# Side-chain swaps in a minibinder against a Phaeodactylibacter DeoR/GlpR regulator

A methionine stands out from a helix of this target, a DeoR/GlpR transcriptional regulator from Phaeodactylibacter. It belongs to a hydrophobic patch beside the open edge of a β-sheet, where a 67-residue minibinder is modelled to sit. All structures here are predictions, and the rankings are computed from them rather than measured.

Target sequence: MLKEERQSMILEIITLRNKVRSIELSEELEVSEDTIRRDLRELADGGFIKKVHGGALANPKTPEAIHQQGRQPGQEAQRIAEKALGLIQEGQVLILDGGAPGIALAGVLPDTLSLTVFTNSMDIGLLLAQLPFIEAYLLGGQITGRQGLVAGIEATQALQDIHADICFLSADSLHLDFGVTSENRTISMAKQAMAKAAREAVVLCKGDHIGQVKPFRCLPTRDIPTLITEYAADTAALAPFRRAGLTIL

Starting binder sequence: SAQLARNGQRVVRSVEGLELLEEYPARDPDGNPVVVFIFRFEGQIFRLVAFDFHGAVFAKPRRIDRQ

Computed backbone of the complex, before any changes:
């Protein structure tokens, strides 16, 4: 097994389990603990993991750690979800975009609520599949990244035949002048189509993602009637958005 | 159809730790072709029905081991 292949497998294991002991990796990969210790040191030096005594932890800022946070939302995403729940009414048709805030929102829906929900996220789909009065629909199409998000031409085409009341759009980057932006062109096109398929787009954005810009535009600021963040609505950093006319929750 | 099977397989395989138990073609009550996937995830059993609507593939998931 090549060193690069072994280190990739180690990173995948740590990402899935959040923590791992060196002896476990040594046994599973059939290499010495000294080999594992060198691999963990190299991965930690590269910023992919946090090395600890006897093992390693997932680094929250790696792509794999971000995916794990999306499946088990942190406090910021949970606060955003609780605010967003206040906009949901019995009998609505929703589009739920994947990402930590969307997953958190699916996880807090009451089991007595009747909704129709379209999503690009298998993680959201599985959560909704457990709720007895929700009709959940997964968009077909190409899977991107480890978050299991559906995007591409098939997903965009499916969205053209959907009329929703609200789209809850997860924003990895939001800027007053540039709107919602994304690192991935295919994801950006899907988010654009999701927003267009709904009467109202509600942007879910963690506070530390506000002010950031990525290469691909998803939704211009003028098309964002409502922004939800875990920051208090009167936080000074949000004032430019309030002056621009957005409702901030 | 083959397209329904391919798209359903992509959806099912997008989640790590998912164990596919069954995959079979079927028809809905109106006679339209679908593909059914039965899988285990985190100790729970789900049914996912892949279907076509206006040329686009959708999937309808449902947990089936508690209901």
């Amino acid at each position: 097994m090549l060193k690069e292949e072994r280190q990739s497998m180690i990173l995948e294991i740590i990402t899935l389990r959040n923590k791992v002991r060196s002896i476990e990796l040594s046994e599973e990969l059939e290499v010495s603990e000294d080999t594992i210790r060198r691999d963990l040191r190299e991965l930690a030096d590269g910023g992919f993991i946090k090395k600890v005594h006897g093992g390693a932890l997932a680094n929250p800022k790696t792509p794999e750690a971000i995916h794990q946070q999306g499946r088990q939302p942190g406090q910021e995403a949970q606060r955003i979800a609780e605010k967003a729940l206040g906009l949901i009414q019995e009998g609505q048709v929703l589009i739920l975009d994947g990402g930590a805030p969307g997953i958190a929102l699916a996880g807090v829906l009451p089991d007595t609520l009747s909704l129709t929900v379209f999503t690009n996220s298998m993680d959201i789909g599985l959560l909704l599949a457990q709720l007895p009065f929700i009709e959940a629909y997964l968009l077909g199409g190409q899977i991107t990244g480890r978050q299991g998000l559906v995007a591409g031409i098939e997903a965009t085409q499916a969205l053209q035949d959907i009329h929703a009341d609200i789209c809850f759009l997860s924003a990895d980057s939001l800027h007053l002048d540039f709107g919602v932006t994304s690192e991935n062109r295919t994801i950006s096109m899907a988010k654009q189509a999701m927003a267009k398929a709904a009467r109202e787009a509600v942007v879910l954005c963690k506070g530390d993602h506000i002010g950031q810009v990525k290469p691909f535009r998803c939704l211009p600021t003028r098309d964002i009637p409502t922004l939800i963040t875990e920051y208090a609505a009167d936080t000074a950093a949000l004032a430019p958005f309030r002056r621009a006319g957005l409702t901030i929750l | 159809s083959a397209q329904l099977a391919r798209n359903g397989q992509r959806v099912v395989r997008s989640v790590e730790g998912l164990e596919l138990l069954e995959e079979y073609p079927a028809r809905d009550p109106d006679g339209n072709p679908v593909v059914v996937f039965i899988f285990r995830f985190e100790g729970q059993i789900f049914r996912l029905v892949a279907f076509d609507f206006h040329g686009a593939v959708f999937a309808k998931p449902r947990r089936i081991d508690r209901q």

The binder's fourth strand makes backbone hydrogen bonds with target L138 and G140, while its sheet and first helix cover the area around target M122 and L126. Each design is made from, and compared with, the current lead, which is initially the starting binder.

## 1. V15L

The V15L design ranks far lower than the start. Binder V15, in the loop after the first helix, rests against target M122, but the leucine version has no reliable placement on the target. Leucine is also hydrophobic, so the likely problem is shape: it reaches farther and branches differently, which may crowd the methionine.

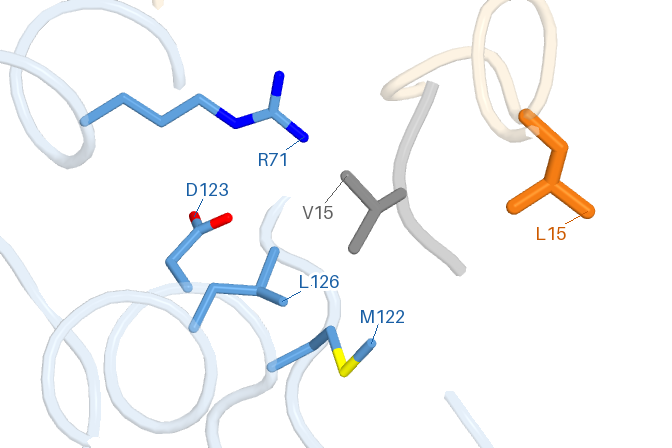
V15L is overlaid on the earlier pose, with the old side chain in gray, the new one in orange and target R71, M122, D123 and L126 in blue. Each close-up shows one of several predicted models, with close polar atoms joined by dashes; a bond that most other predictions lack is treated as absent in the text.

## 2. V49T

With V49T, the modelled interaction gets much weaker. Binder V49 lies on the third strand and makes no consistent contact with the target, so contacts do not explain why the predicted complex becomes uncertain. Threonine replaces a methyl group with a hydroxyl, which might disturb the binder's own packing.

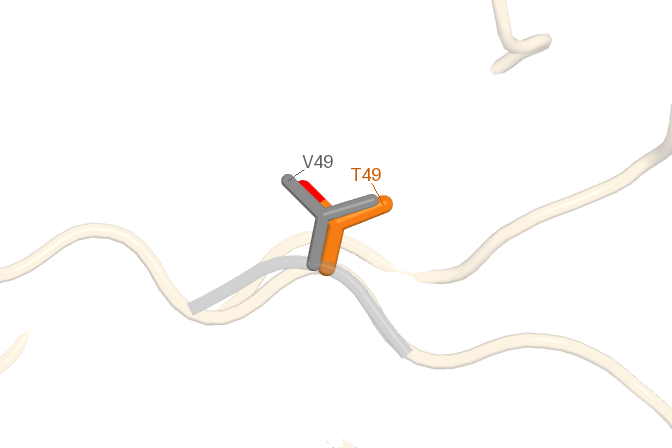
V49T is overlaid on the earlier pose, with no target residue near enough to be drawn.

## 3. F46E and H54K

Combining F46E with H54K lowers predicted affinity sharply. In the current lead, F46 on the third strand covers target L126 and A129, and loop residue H54 lies against target D161. The variant gives no trustworthy complex to inspect. A carboxylate facing a hydrophobic patch seems more costly than a lysine near an aspartate, but neither swap is tested alone.

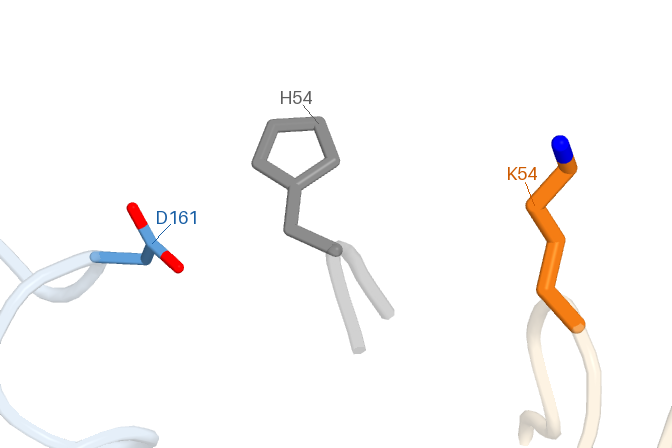
H54K is superimposed on the earlier pose beside target D161.

## 4. E16R and P61A

The design carrying E16R and P61A ranks lower. Binder loop residue E16 forms a salt bridge with target R146, whereas the arginine pairs with target E64. On the fourth strand, P61 fits against target G125, A129, A136 and L138, while alanine only grazes A129 and A136. Since one salt bridge replaces another, the underfilled pocket is the more plausible cause, though the two effects cannot be separated.

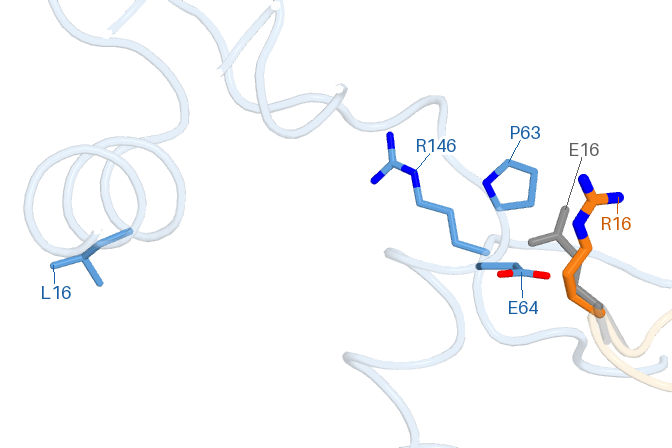
E16R is shown with target L16, P63, E64 and R146.

## 5. R63Y

R63Y makes the modelled interaction far weaker. Binder R63, late in the fourth strand, shares a backbone hydrogen bond with target A129, and both leans on and hydrogen-bonds to target Q130. With tyrosine, the binder's position is no longer well defined. A rigid ring may be unable to follow this surface as the flexible arginine does.

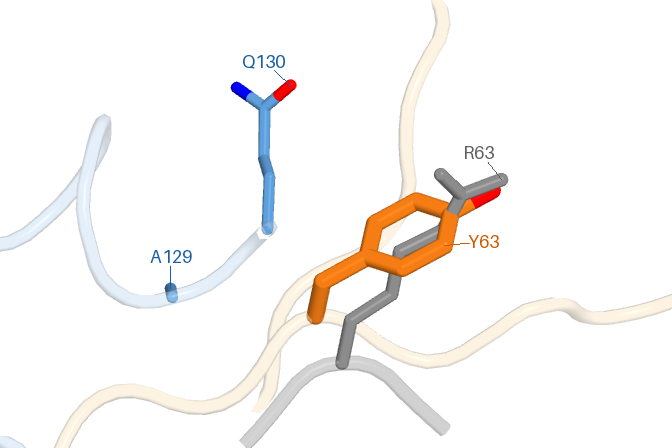
R63Y is shown next to target A129 and Q130.

## 6. S14T

Predicted affinity is much lower with S14T. Binder S14, in the first helix, sits against target I143, and the threonine design has no dependable docking arrangement. The extra methyl group may not fit there, and β-branched residues also tend to suit helices poorly.

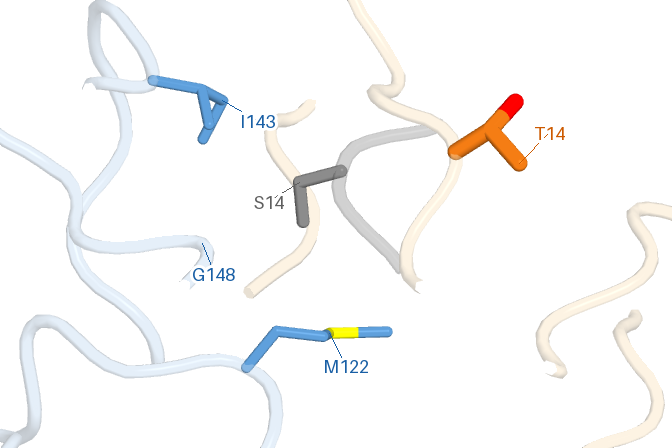
S14T is overlaid on the earlier pose near target M122, I143 and G148.

## 7. S14T and Q44R

Pairing S14T with Q44R gives a design that ranks far lower, so the start remains the current lead. There, binder S14 meets target I143, and Q44 on the third strand just brushes target Q130. The variant's contacts are too uncertain to read. S14T alone produces a similar drop, so this says little about the arginine except that it offers no rescue.

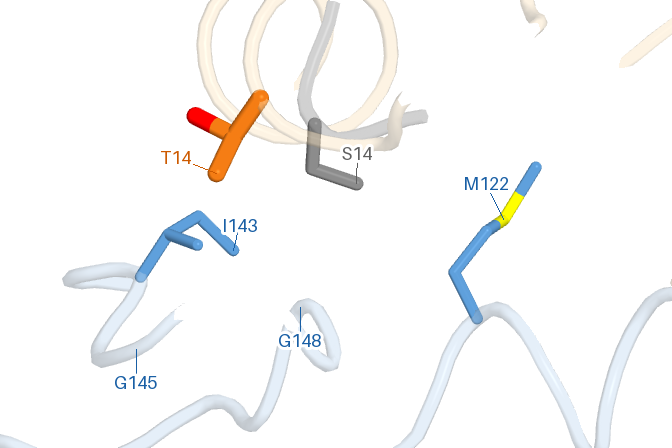
S14T is shown among target M122, I143, G145 and G148.

## 8. H54R and P61I

With H54R and P61I together, the modelled interaction gets stronger, and this design becomes the current lead. Binder R54 keeps the histidine's contact with target D161 and adds a salt bridge to it. I61 retains the proline's partners, target G125, A129, A136 and L138, and extends to M122 and L126. It also makes a backbone hydrogen bond with target A136, plausibly through the amide hydrogen that proline lacks.

Nearby, binder F53 gains contact with target D161, and K60 trades its salt bridge to target E135 for contact with Y137. Binder E16 loses its bridge to target R146, and A59 no longer packs against target L138. Both swaps make chemical sense, and neither can be credited separately.

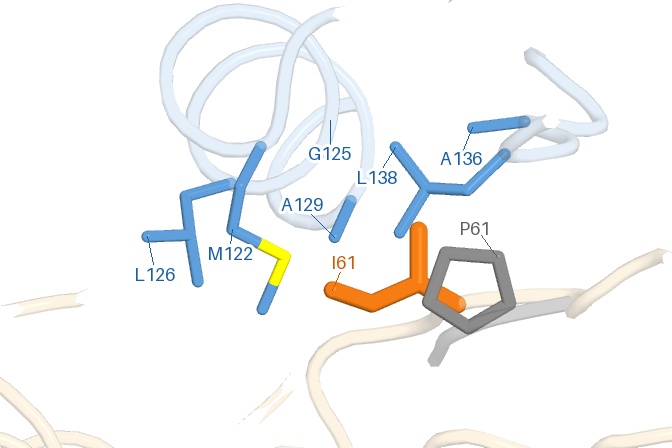
P61I is shown with target M122, G125, L126, A129, A136 and L138.

## 9. V11L and E16R

Adding V11L and E16R raises predicted affinity, and both swaps are carried forward. In the binder's first helix, V11 touches target M122, whereas the longer leucine reaches target L138. Binder E16 has no regular partner by this stage, and arginine only skims target E64 and Q68. Binder L48 settles back against target M122, and A56 moves from target A158 to E154.

Better hydrophobic filling by leucine is a reasonable reading, but it is not isolated. E16R appears in both a lower-ranked and a higher-ranked pair, leaving its own effect unknown.

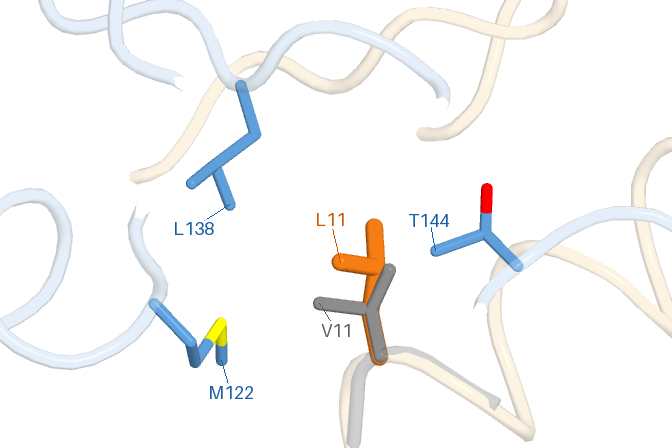
V11L is shown near target M122, L138 and T144, with the old binder overlaid on the new pose.

## 10. L48R

L48R ranks far below the current lead. Binder L48, on the third strand, presses against target M122, while arginine makes only a glancing contact with target L138. The binder shifts, separating V15 from target L126, and I61 from target L126 and L138. The hydrophobic center probably cannot accommodate a long, charged side chain, so the disruption spreads to neighboring contacts.

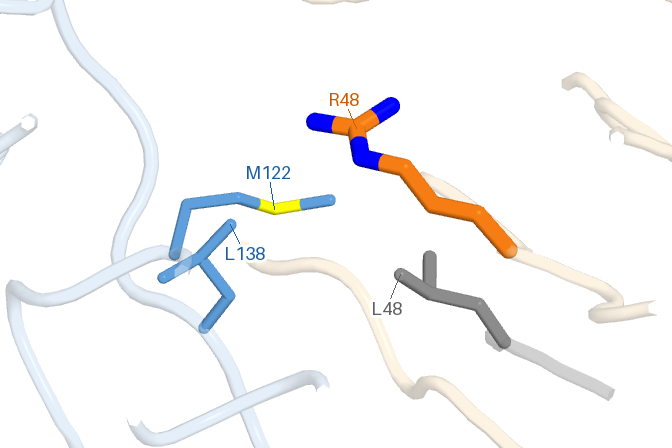
L48R is shown beside target M122 and L138.

## 11. L11S and F53I

The modelled interaction weakens greatly with L11S and F53I. Binder L11 lies against target L138, but serine scarcely reaches that residue or M122. On the third strand, F53 spans target A158, D161 and I162, while isoleucine keeps only a faint touch on D161.

The binder also moves: R54 loses its packing against target D161, and A56 returns from target E154 to A158. Both swaps remove nonpolar surface, and either or both could account for the decline.

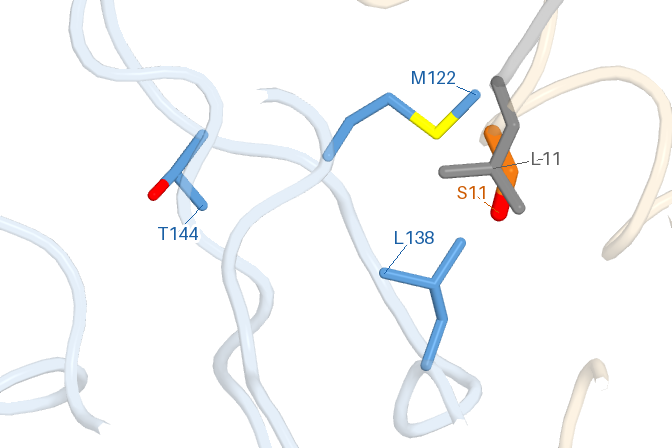
L11S is shown with target M122, L138 and T144.

## 12. Q44K

Q44K leaves predicted affinity about the same and is not kept. In the current lead, Q44 hydrogen-bonds to target Q130. Lysine does so too and lies more closely against it, while binder R66 gains a hydrogen bond to the Q130 backbone. These additions may count for little because water competes for polar groups at the rim of an interface.

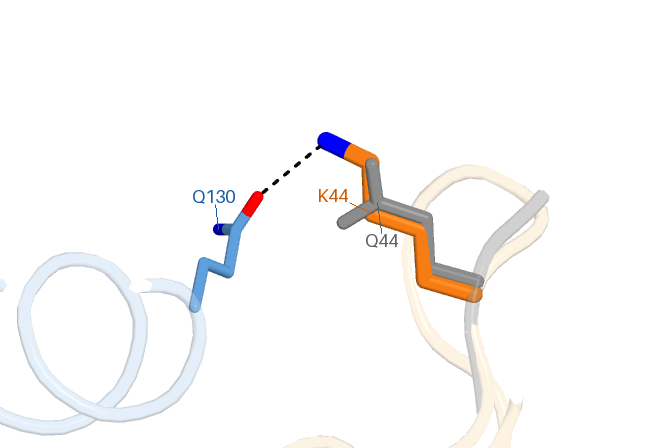
Q44K is shown next to target Q130.

## 13. F58L

The F58L design ranks higher and becomes the current lead. On the fourth strand, F58 contacts target F118, L139, A158 and I162, of which leucine keeps only L139. Meanwhile, Q3 and N7 in the binder's first helix gain hydrogen bonds to target E154, and N7 meets target G140. Binder Q44 loses its hydrogen bond to target Q130.

The gain belongs to this single swap, even though the new residue touches less of the target. A smaller side chain may let the binder seat itself so that its helix can engage.

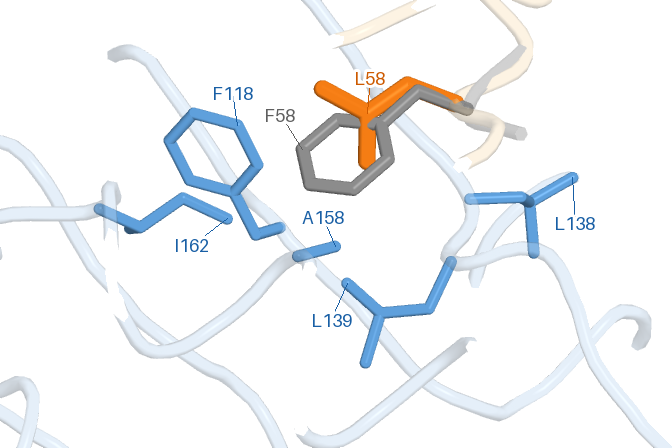
F58L is shown with target F118, L138, L139, A158 and I162, with the old binder overlaid on the new pose.

## 14. Q44L

With Q44L the ranking is essentially unchanged, and the current lead keeps its glutamine. Binder Q44 now only brushes target Q130, whereas leucine makes fuller contact with it. As with lysine, closer contact brings no clear benefit, suggesting a tolerant position that contributes little.

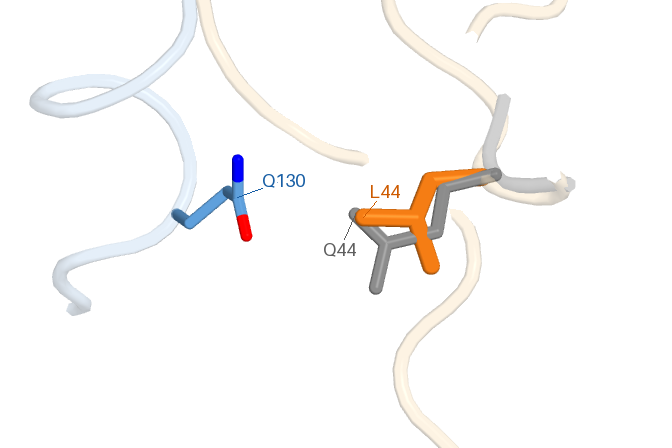
Q44L is shown beside target Q130.

## 15. K60G and I61W

Predicted affinity falls steeply with K60G and I61W, and neither is kept. Binder K60 lies along target Y137, while glycine hardly reaches A136 and Y137. Tryptophan preserves the isoleucine's backbone bond to target A136 and its contacts with M122, G125, L126 and A136, but loses A129 and L138. Binder F39 and L48 also part from target M122, and R63 stops packing against target Q130.

The bulky ring may prop the surfaces apart, and glycine may loosen the fourth strand. This design cannot distinguish those explanations.

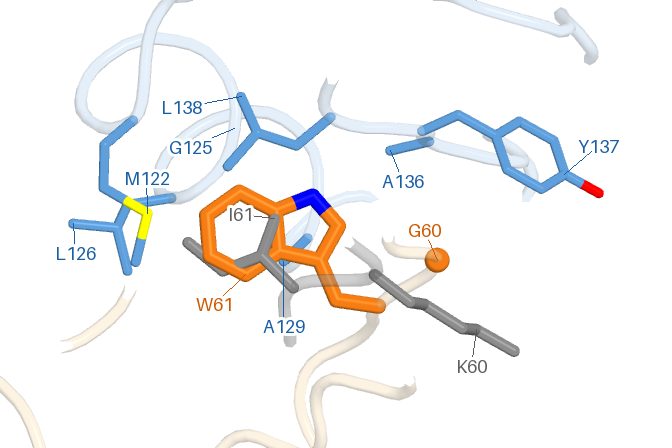
I61W and K60G are shown with target M122, G125, L126, A129, A136, Y137 and L138.

## The best design and what the target favors

The best overall is design 13, which carries V11L, E16R, H54R, F58L and P61I. It ranks far higher than the start, and its interface is predicted with confidence.

Final binder sequence: SAQLARNGQRLVRSVRGLELLEEYPARDPDGNPVVVFIFRFEGQIFRLVAFDFRGAVLAKIRRIDRQ

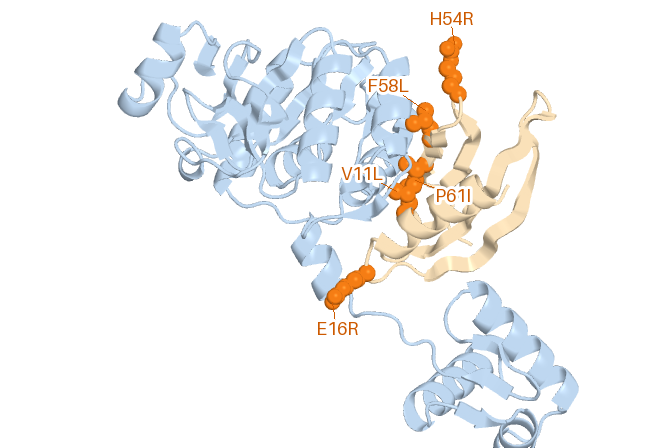
The whole final complex is shown with the target in pale blue, the binder in pale orange and the side chains that differ from the start as orange spheres.

The predictions favor a binder strand paired with the target's sheet edge. Binder V57, A59 and I61 make backbone hydrogen bonds to target G140, L138 and A136, and R63 adds one to A129 on the adjacent helix. Beside this strand, binder L11, V15, F39, F41, F46, L48 and I61 form a hydrophobic cover over target M122, L126, A129 and L138. Medium-sized aliphatic side chains are favored at binder positions 11, 58 and 61, although only the preference at 58 rests on a single swap.

Around that center, the best model places binder F51 and K60 against target Y137, F53 against A158 and I162, and R54 in a salt bridge with D161. Binder E42 pairs with target R71, while Q3 and N7 offer hydrogen bonds to target E154. Binder position 44 accepts glutamine, lysine or leucine about equally.

The predictions argue against arginine at binder position 48, tyrosine at 63, and even the modest changes S14T, V15L and V49T. Paired swaps also caution, less conclusively, against glutamate at 46, serine at 11, isoleucine at 53, glycine at 60, and alanine or tryptophan at 61. Overall, they favor an intact pairing strand and snug, uncharged packing around target M122, with charged side chains kept to the rim.